The chemical problem at this site on a DUF4280 domain-containing protein, from an unclassified Prevotella, is how to grip a surface made of loops. Backbone groups that need hydrogen-bond partners lie among both nonpolar and charged side chains, and a binder has to accommodate them all.

Target sequence: MGKIVTNGAMLQCSFGTTPCSLAVSDPTRPQCGNMLVATIQDNTPANIPTFGMCQSLNNPQVSTATSAAMGTLTPQPCVPAITGAWAPGSAEMKVNGSPVLTNSCKCSCMWSGIISVQNPGNAAIADVK

Starting minibinder, 92 residues: DEKKIIEKLEKLKKSEEFKELIKKLKGEEDYLVIAVNGDNMTFLFGDGKWFNVNISKDGDKYSFEIDTSKKGMDLSEEEKNKIKDALNKNFN

Every structure and every change in binding here comes from computation, with nothing measured. Each trial edits the parent sequence, meaning the best design so far. Edited residues always belong to the binder, and the partners they touch belong to the target.

## Trial 1: Val33 and Ala35

In the first strand, Val33 goes to Thr and Ala35 to Ile. The valine rests against target Ile4 and Met93, the alanine against Cys32. The prediction is that binding stays about the same, and the parent sequence is kept. Thr33 retains only Met93, while Ile35 reaches all three. The binder shifts and loses its backbone hydrogen bonds to target Lys94, which may offset the new packing.

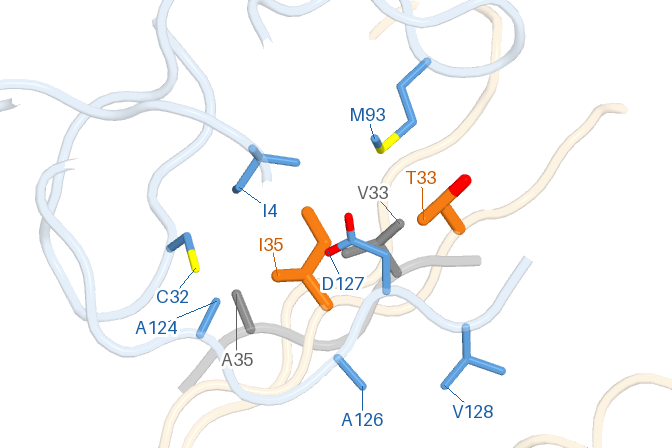
Val33 to Thr and Ala35 to Ile, with old side chains gray, new ones orange, and target residues including Ile4, Cys32 and Met93 blue. In every panel, a dashed line is a polar contact in that particular model; the text counts only contacts that most of the models share.

## Trial 2: Leu44 and Lys70

Leu44, which meets target Pro30 and Met93 from the second strand, goes to Gln. Lys70, a loop residue hydrogen-bonded to target Gln31, goes to Arg. Against the parent sequence, predicted binding is far worse. No reliable complex emerges. A polar amide may suit that nonpolar patch poorly, but the edits cannot be separated.

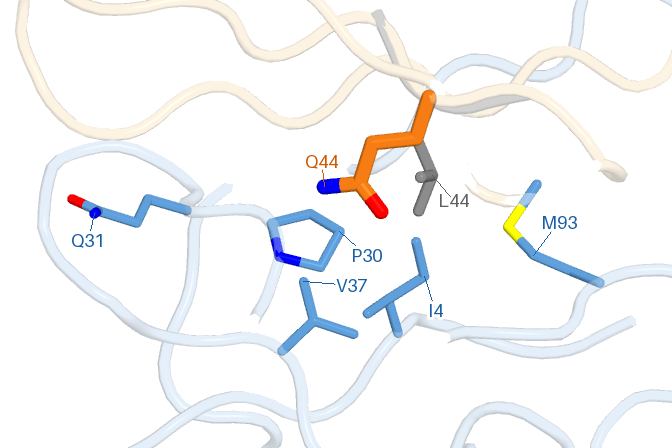
Leu44 to Gln, overlaid on the earlier pose, near target Pro30 and Met93.

## Trial 3: Thr42

Thr42 goes to Ser in the second strand. The threonine touches target Gln31 and Cys32 and hydrogen-bonds to the Gln31 backbone. The variant is predicted to be strongly affinity-enhancing and becomes the parent sequence. Serine keeps the bond and the Cys32 contact, while binder Leu44 trades Pro30 for Cys32. Dropping the methyl while keeping the hydroxyl probably lets the strand settle more comfortably against this loop.

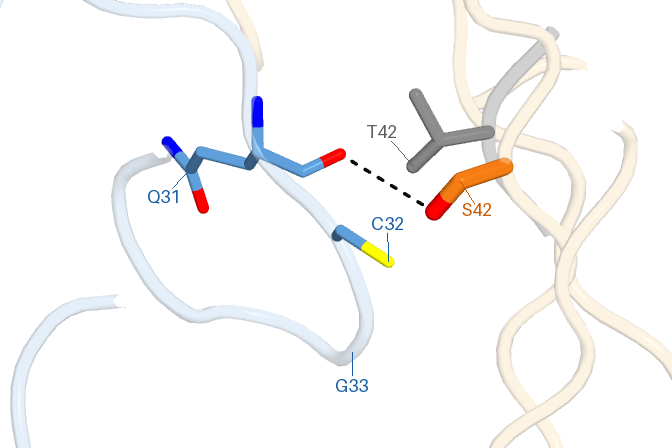
Thr42 to Ser beside target Gln31, Cys32 and Gly33.

## Trial 4: Ala35

Ala35, which just grazes target Cys32 and Ala124, goes to Glu. According to the model, this greatly decreases binding. The binder cannot be placed with confidence, plausibly because a long, charged side chain finds too little room or water here.

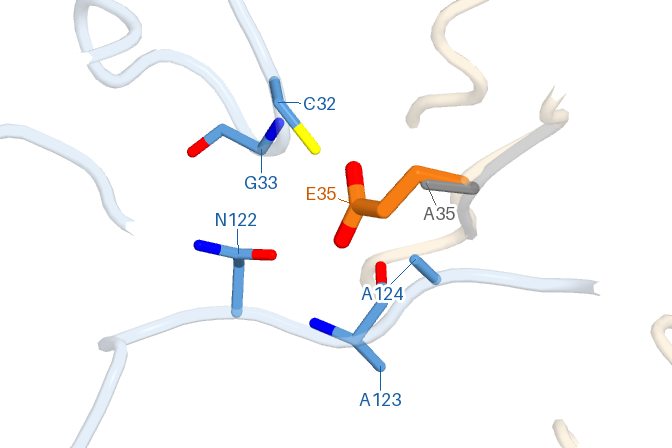
Ala35 to Glu, overlaid on the earlier pose, near target Cys32 and Ala124.

## Trial 5: Leu44 and Phe45

Leu44 goes to Phe and its strand neighbour Phe45 to His. The leucine contacts target Cys32 and Met93, while Phe45 only brushes Met93. The pair is expected to weaken binding sharply. Phe44 adds Pro30 and His45 has no lasting partner, while the binder shifts and its Gly46 loses the bond to target Lys94. The bulkier ring may push the sheet out of position, though the histidine could also be responsible.

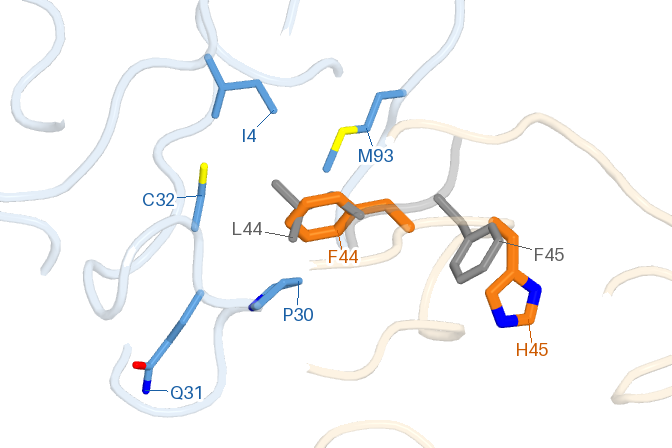
Leu44 to Phe and Phe45 to His, with target Pro30, Cys32 and Met93.

## Trial 6: Asn37 and Ile55

Asn37, touching target Gly33 from the first strand, goes to Asp. Ile55, in the third strand with no regular target contact, goes to Met. Computed binding is better than for the parent sequence, and both edits are carried forward. Asp37 adds contacts with Ala123 and Ala124 and a hydrogen bond to the Ala123 backbone, while binder Tyr31 gains Val128 and Lys129. A carboxylate is a good acceptor for a backbone NH, which may explain the gain, but neither edit is tested alone.

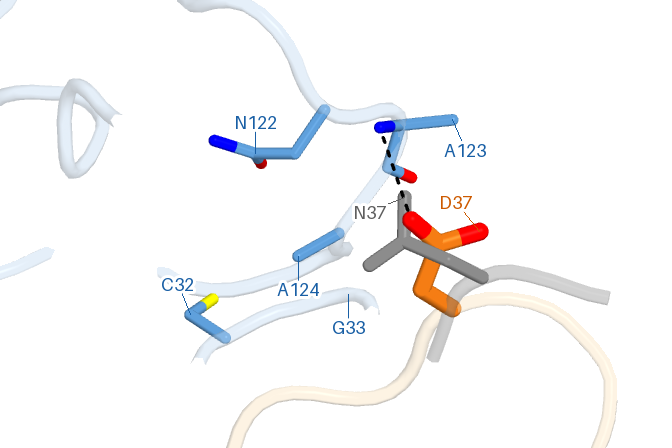
Asn37 to Asp among target Gly33, Ala123 and Ala124.

## Trial 7: Trp50

Trp50, lying across target Arg29, Pro30 and Gln31 from the third strand, goes to Thr. The prediction classes this as affinity-lowering. Threonine reaches only Pro30, and binder Asp37 and Asn52 lose their hydrogen bonds to the target backbone. The broad indole probably steadies the loop in a way a small side chain cannot.

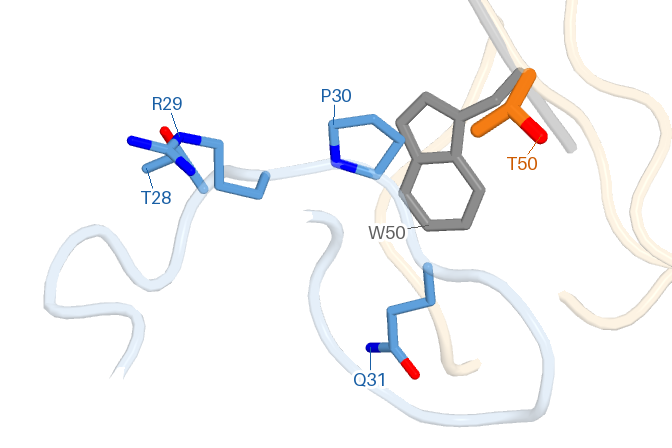
Trp50 to Thr beside target Arg29, Pro30 and Gln31.

## Trial 8: Asp47 and Gly48

Asp47 goes to Met and Gly48 to Arg, where a loop enters the third strand. The aspartate skims target Lys94, and the glycine pairs with its backbone. In the model, binding falls steeply. There is no dependable pose to inspect, but the turn may need backbone angles that glycine adopts most easily.

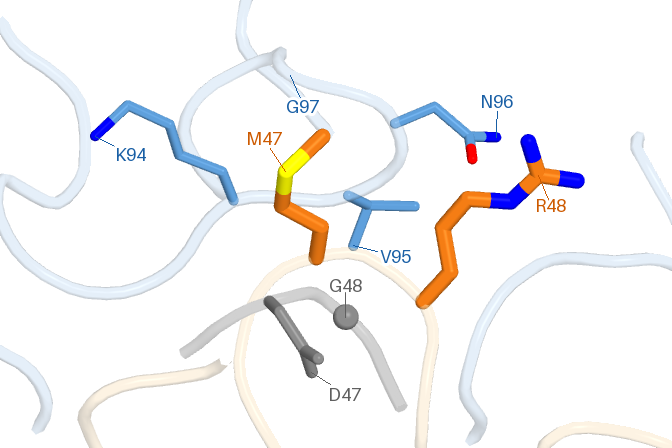
Asp47 to Met and Gly48 to Arg, overlaid on the earlier pose, near target Lys94 through Gly97.

## Trial 9: Ile34 and Gly48

Ile34, in slight contact with target Ile125 and Ala126 from the first strand, goes to Leu. Gly48, bonded to target Lys94, goes to Arg. The expectation is much weaker binding. Leu34 keeps the same light contacts, whereas Arg48 loses the backbone bond and binder Tyr31 leaves Val128 and Lys129. Suspicion falls on the arginine, shared with the previous trial, although it is not isolated.

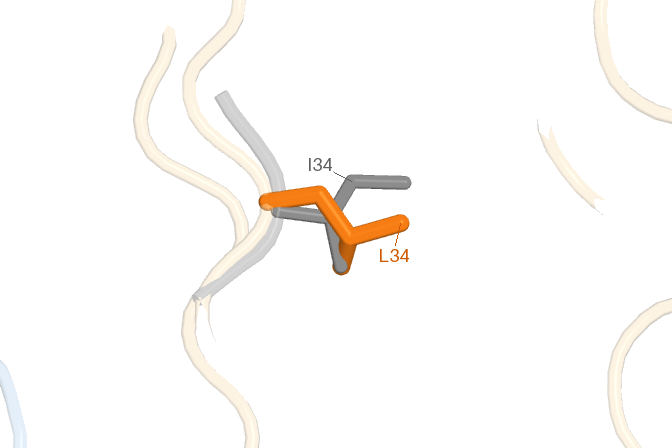
Ile34 to Leu, with no target residue near enough to draw.

## Trial 10: Val36 and Phe45

Val36, whose first-strand backbone pairs with target Ile125, goes to Ile. Phe45, at the fringe of target Met93, goes to His. The modelled comparison with the parent sequence comes out far worse. Ile36 keeps the pairing and His45 grazes Lys94, but binder Tyr31 loses Val128 and Lys129. The damage may be indirect, through the binder's own packing.

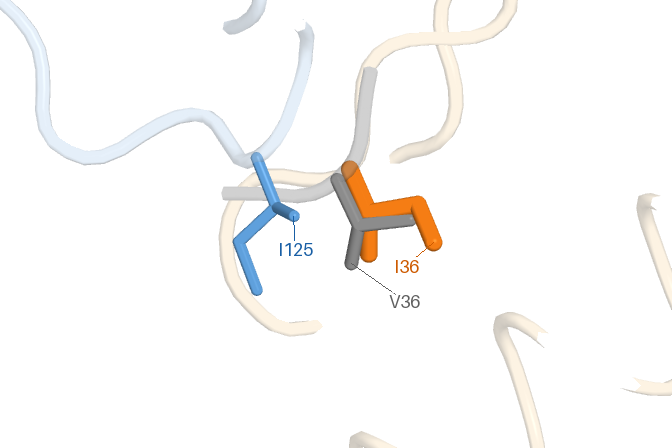
Val36 to Ile next to target Ile125.

## Trial 11: Tyr31 and Met55

Tyr31 goes to Pro, and Met55, which has no stable target partner, returns to Ile. From its loop, the tyrosine touches target Glu92, Met93, Val128 and Lys129 and hydrogen-bonds to the Lys129 backbone. This variant is computed to lower affinity. Proline keeps only Glu92, and Ile55 stays out of contact. The likely cost is the lost aromatic bridge between two target segments.

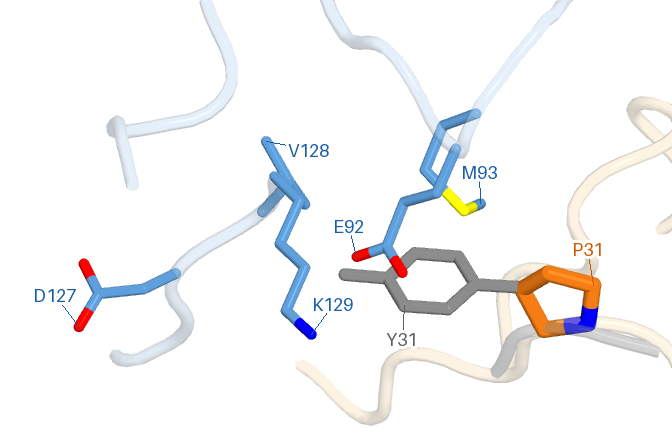
Tyr31 to Pro, with target Glu92, Met93, Val128 and Lys129.

## Trial 12: Leu44

Leu44, now resting on target Met93, goes to Thr. The structural model shows a large decrease in binding. Threonine touches both Pro30 and Met93, but binder Tyr31 loses Met93 and binder Asp37 loses Ala123. A shorter, more polar side chain probably fills this nonpolar patch less well, even while staying in contact.

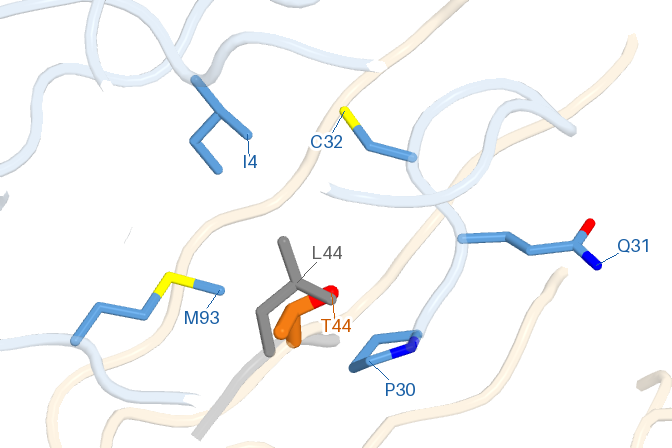
Leu44 to Thr near target Pro30, Cys32 and Met93.

## Trial 13: Asp47 and Lys70

Asp47, at the edge of target Lys94, goes to Gln. Lys70, which now touches target Gln31 and hydrogen-bonds to Asn34, goes to His. Binding is predicted to weaken greatly. Gln47 still skims Lys94, but His70 loses the Asn34 bond, and binder Asp37 and Asn52 lose their bonds too. Histidine's shorter reach could matter, as could removing a negative charge near the target's lysine.

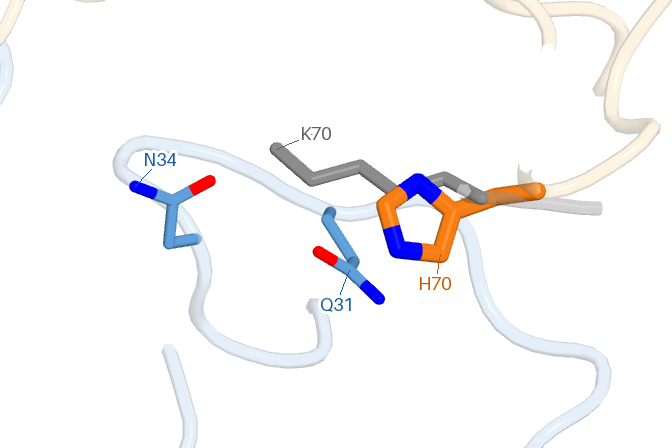
Lys70 to His beside target Gln31 and Asn34.

## Trial 14: Val33

Val33, now against target Met93 and Val128, goes to Asp. Relative to the parent sequence, computed binding is worse. Aspartate makes only glancing contacts, and binder Asp37 and Asn52 lose their hydrogen bonds to the target backbone. Nonpolar neighbours probably offer a carboxylate little in exchange for the water it sheds.

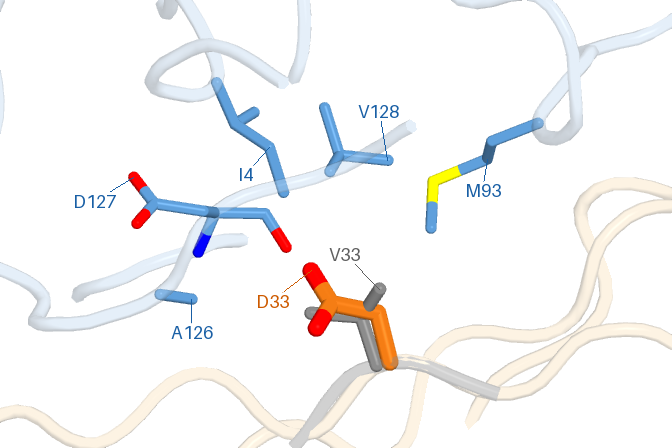
Val33 to Asp among target Ile4, Met93 and Val128.

## Trial 15: Glu2 and Asp47

Glu2, touching target Ile125 from the first helix, goes to Asp. Asp47, just within reach of target Lys94, goes to Arg. The model marks the variant as strongly affinity-lowering. Both positions keep their contacts, so these do not explain the drop. Repulsion between Arg47 and the target's lysine is one possibility.

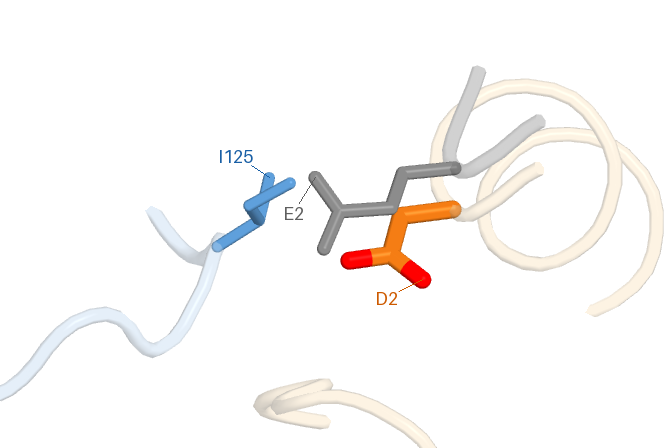
Glu2 to Asp next to target Ile125.

## Trial 16: Trp50

Trp50, covering target Arg29 through Gln31, goes to Lys. According to the model, binding decreases severely, and no trustworthy pose results. Like threonine, lysine lacks the flat ring surface, and its charge may also repel target Arg29.

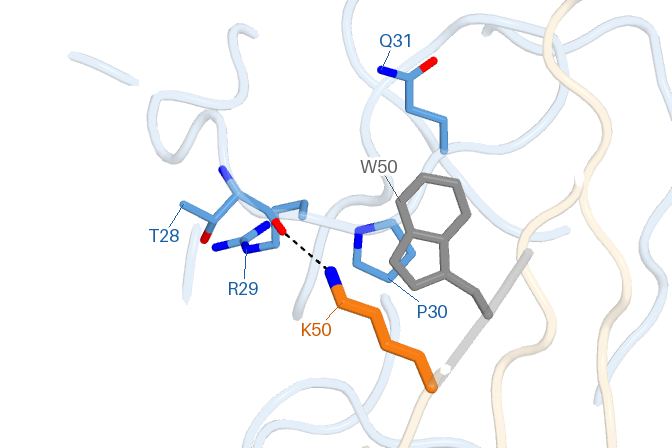
Trp50 to Lys, overlaid on the earlier pose, near target Arg29, Pro30 and Gln31.

## Trial 17: Gly46 and Asp47

Loop residue Gly46, paired with the backbone of target Lys94, goes to Glu. Asp47, which brushes the same lysine, goes to Gln. Much weaker binding is expected. Both new residues touch the target only lightly, and binder positions 46 and 48 lose their Lys94 bonds. This suggests that the turn no longer presents its backbone in a suitable shape.

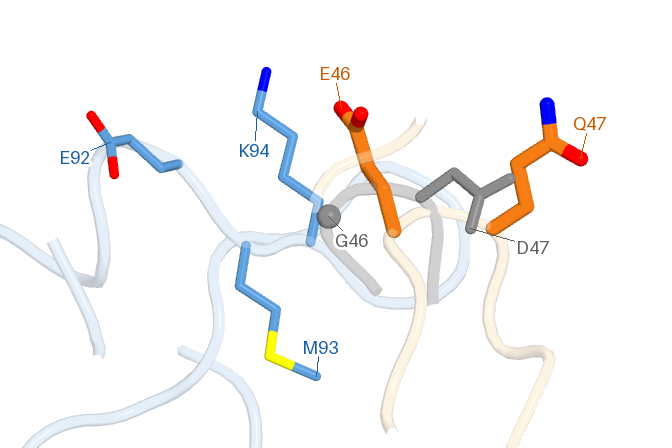
Gly46 to Glu and Asp47 to Gln, with target Glu92, Met93 and Lys94.

## Trial 18: Ile6

Ile6, which leans on target Ile125 from the first helix, goes to Tyr. Predicted binding is roughly equivalent, so the parent sequence stays. Tyrosine makes no persistent target contact, while binder Asn40 gains contacts with Gly33 and Asn34. The helix contact may be minor, or those gains may compensate.

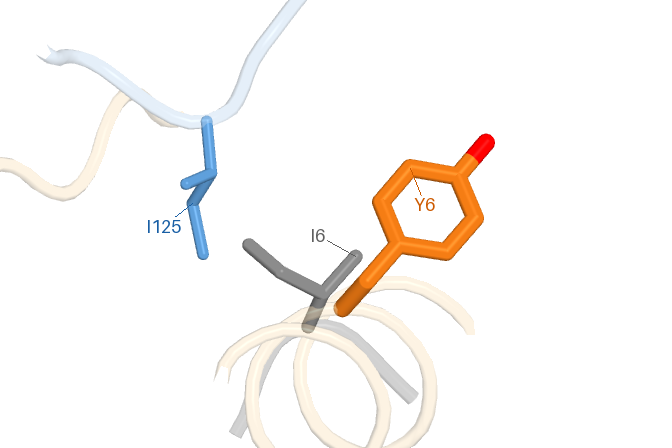
Ile6 to Tyr near target Ile125.

## Trial 19: Glu2

Glu2, also against target Ile125, goes to Arg. The variant is modelled as roughly affinity-preserving and is not carried forward. Arginine keeps the contact, so charge seems unimportant here. That points toward Asp47 to Arg as the costly edit in trial 15, without proving it.

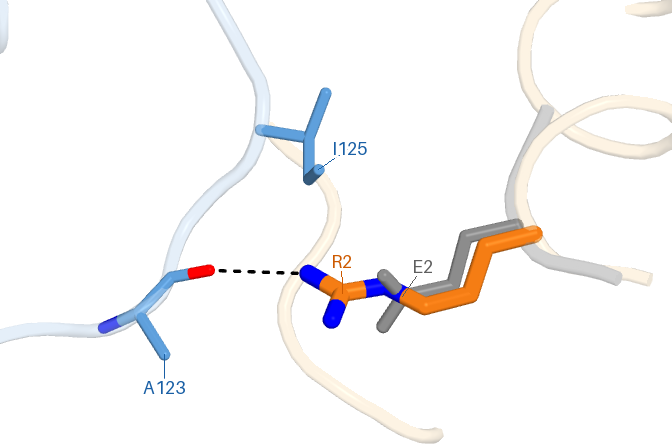
Glu2 to Arg near target Ala123 and Ile125.

## What the target wants

The best design carries Thr42 to Ser, Asn37 to Asp and Ile55 to Met. It is predicted to bind far better than the start, with a confidently modelled interface.

Final sequence: DEKKIIEKLEKLKKSEEFKELIKKLKGEEDYLVIAVDGDNMSFLFGDGKWFNVNMSKDGDKYSFEIDTSKKGMDLSEEEKNKIKDALNKNFN

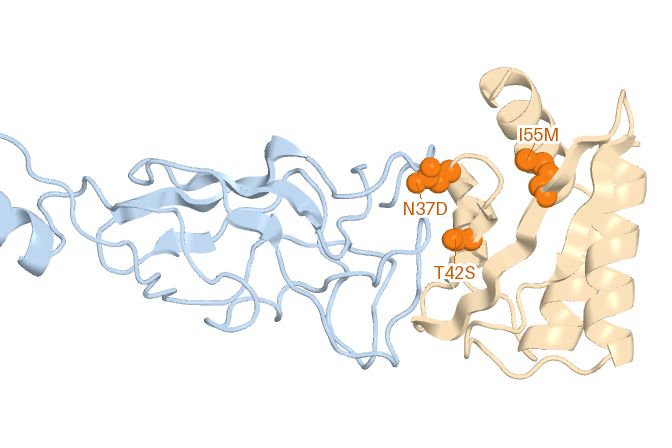
The final complex, with the target pale blue, the binder pale orange, and side chains that differ from the start as orange spheres.

The predictions favor a binder that satisfies the target's loop backbone. Binder Gly46 and Gly48 pair with target Lys94, and binder Val36 with target Ile125. Short polar side chains add to this: the binder's Ser42 and Asn52 bond to Gln31, its Asn40 to Gly33 and its Asp37 to Ala123. Serine at 42 is the only gain traced to a single edit, since Asp37 arrives together with Met55.

Around these bonds, the predictions favor large aromatics at binder positions 31 and 50, and aliphatic Val33 and Leu44 against target Met93. They disfavor acids at 33 and 35, polar residues at 44, and a small or positive residue at 50. Keeping binder Phe45, Lys70 and the Gly46–Asp47–Gly48 turn also looks prudent, though that evidence comes from paired edits. Helix positions 2 and 6 appear more forgiving.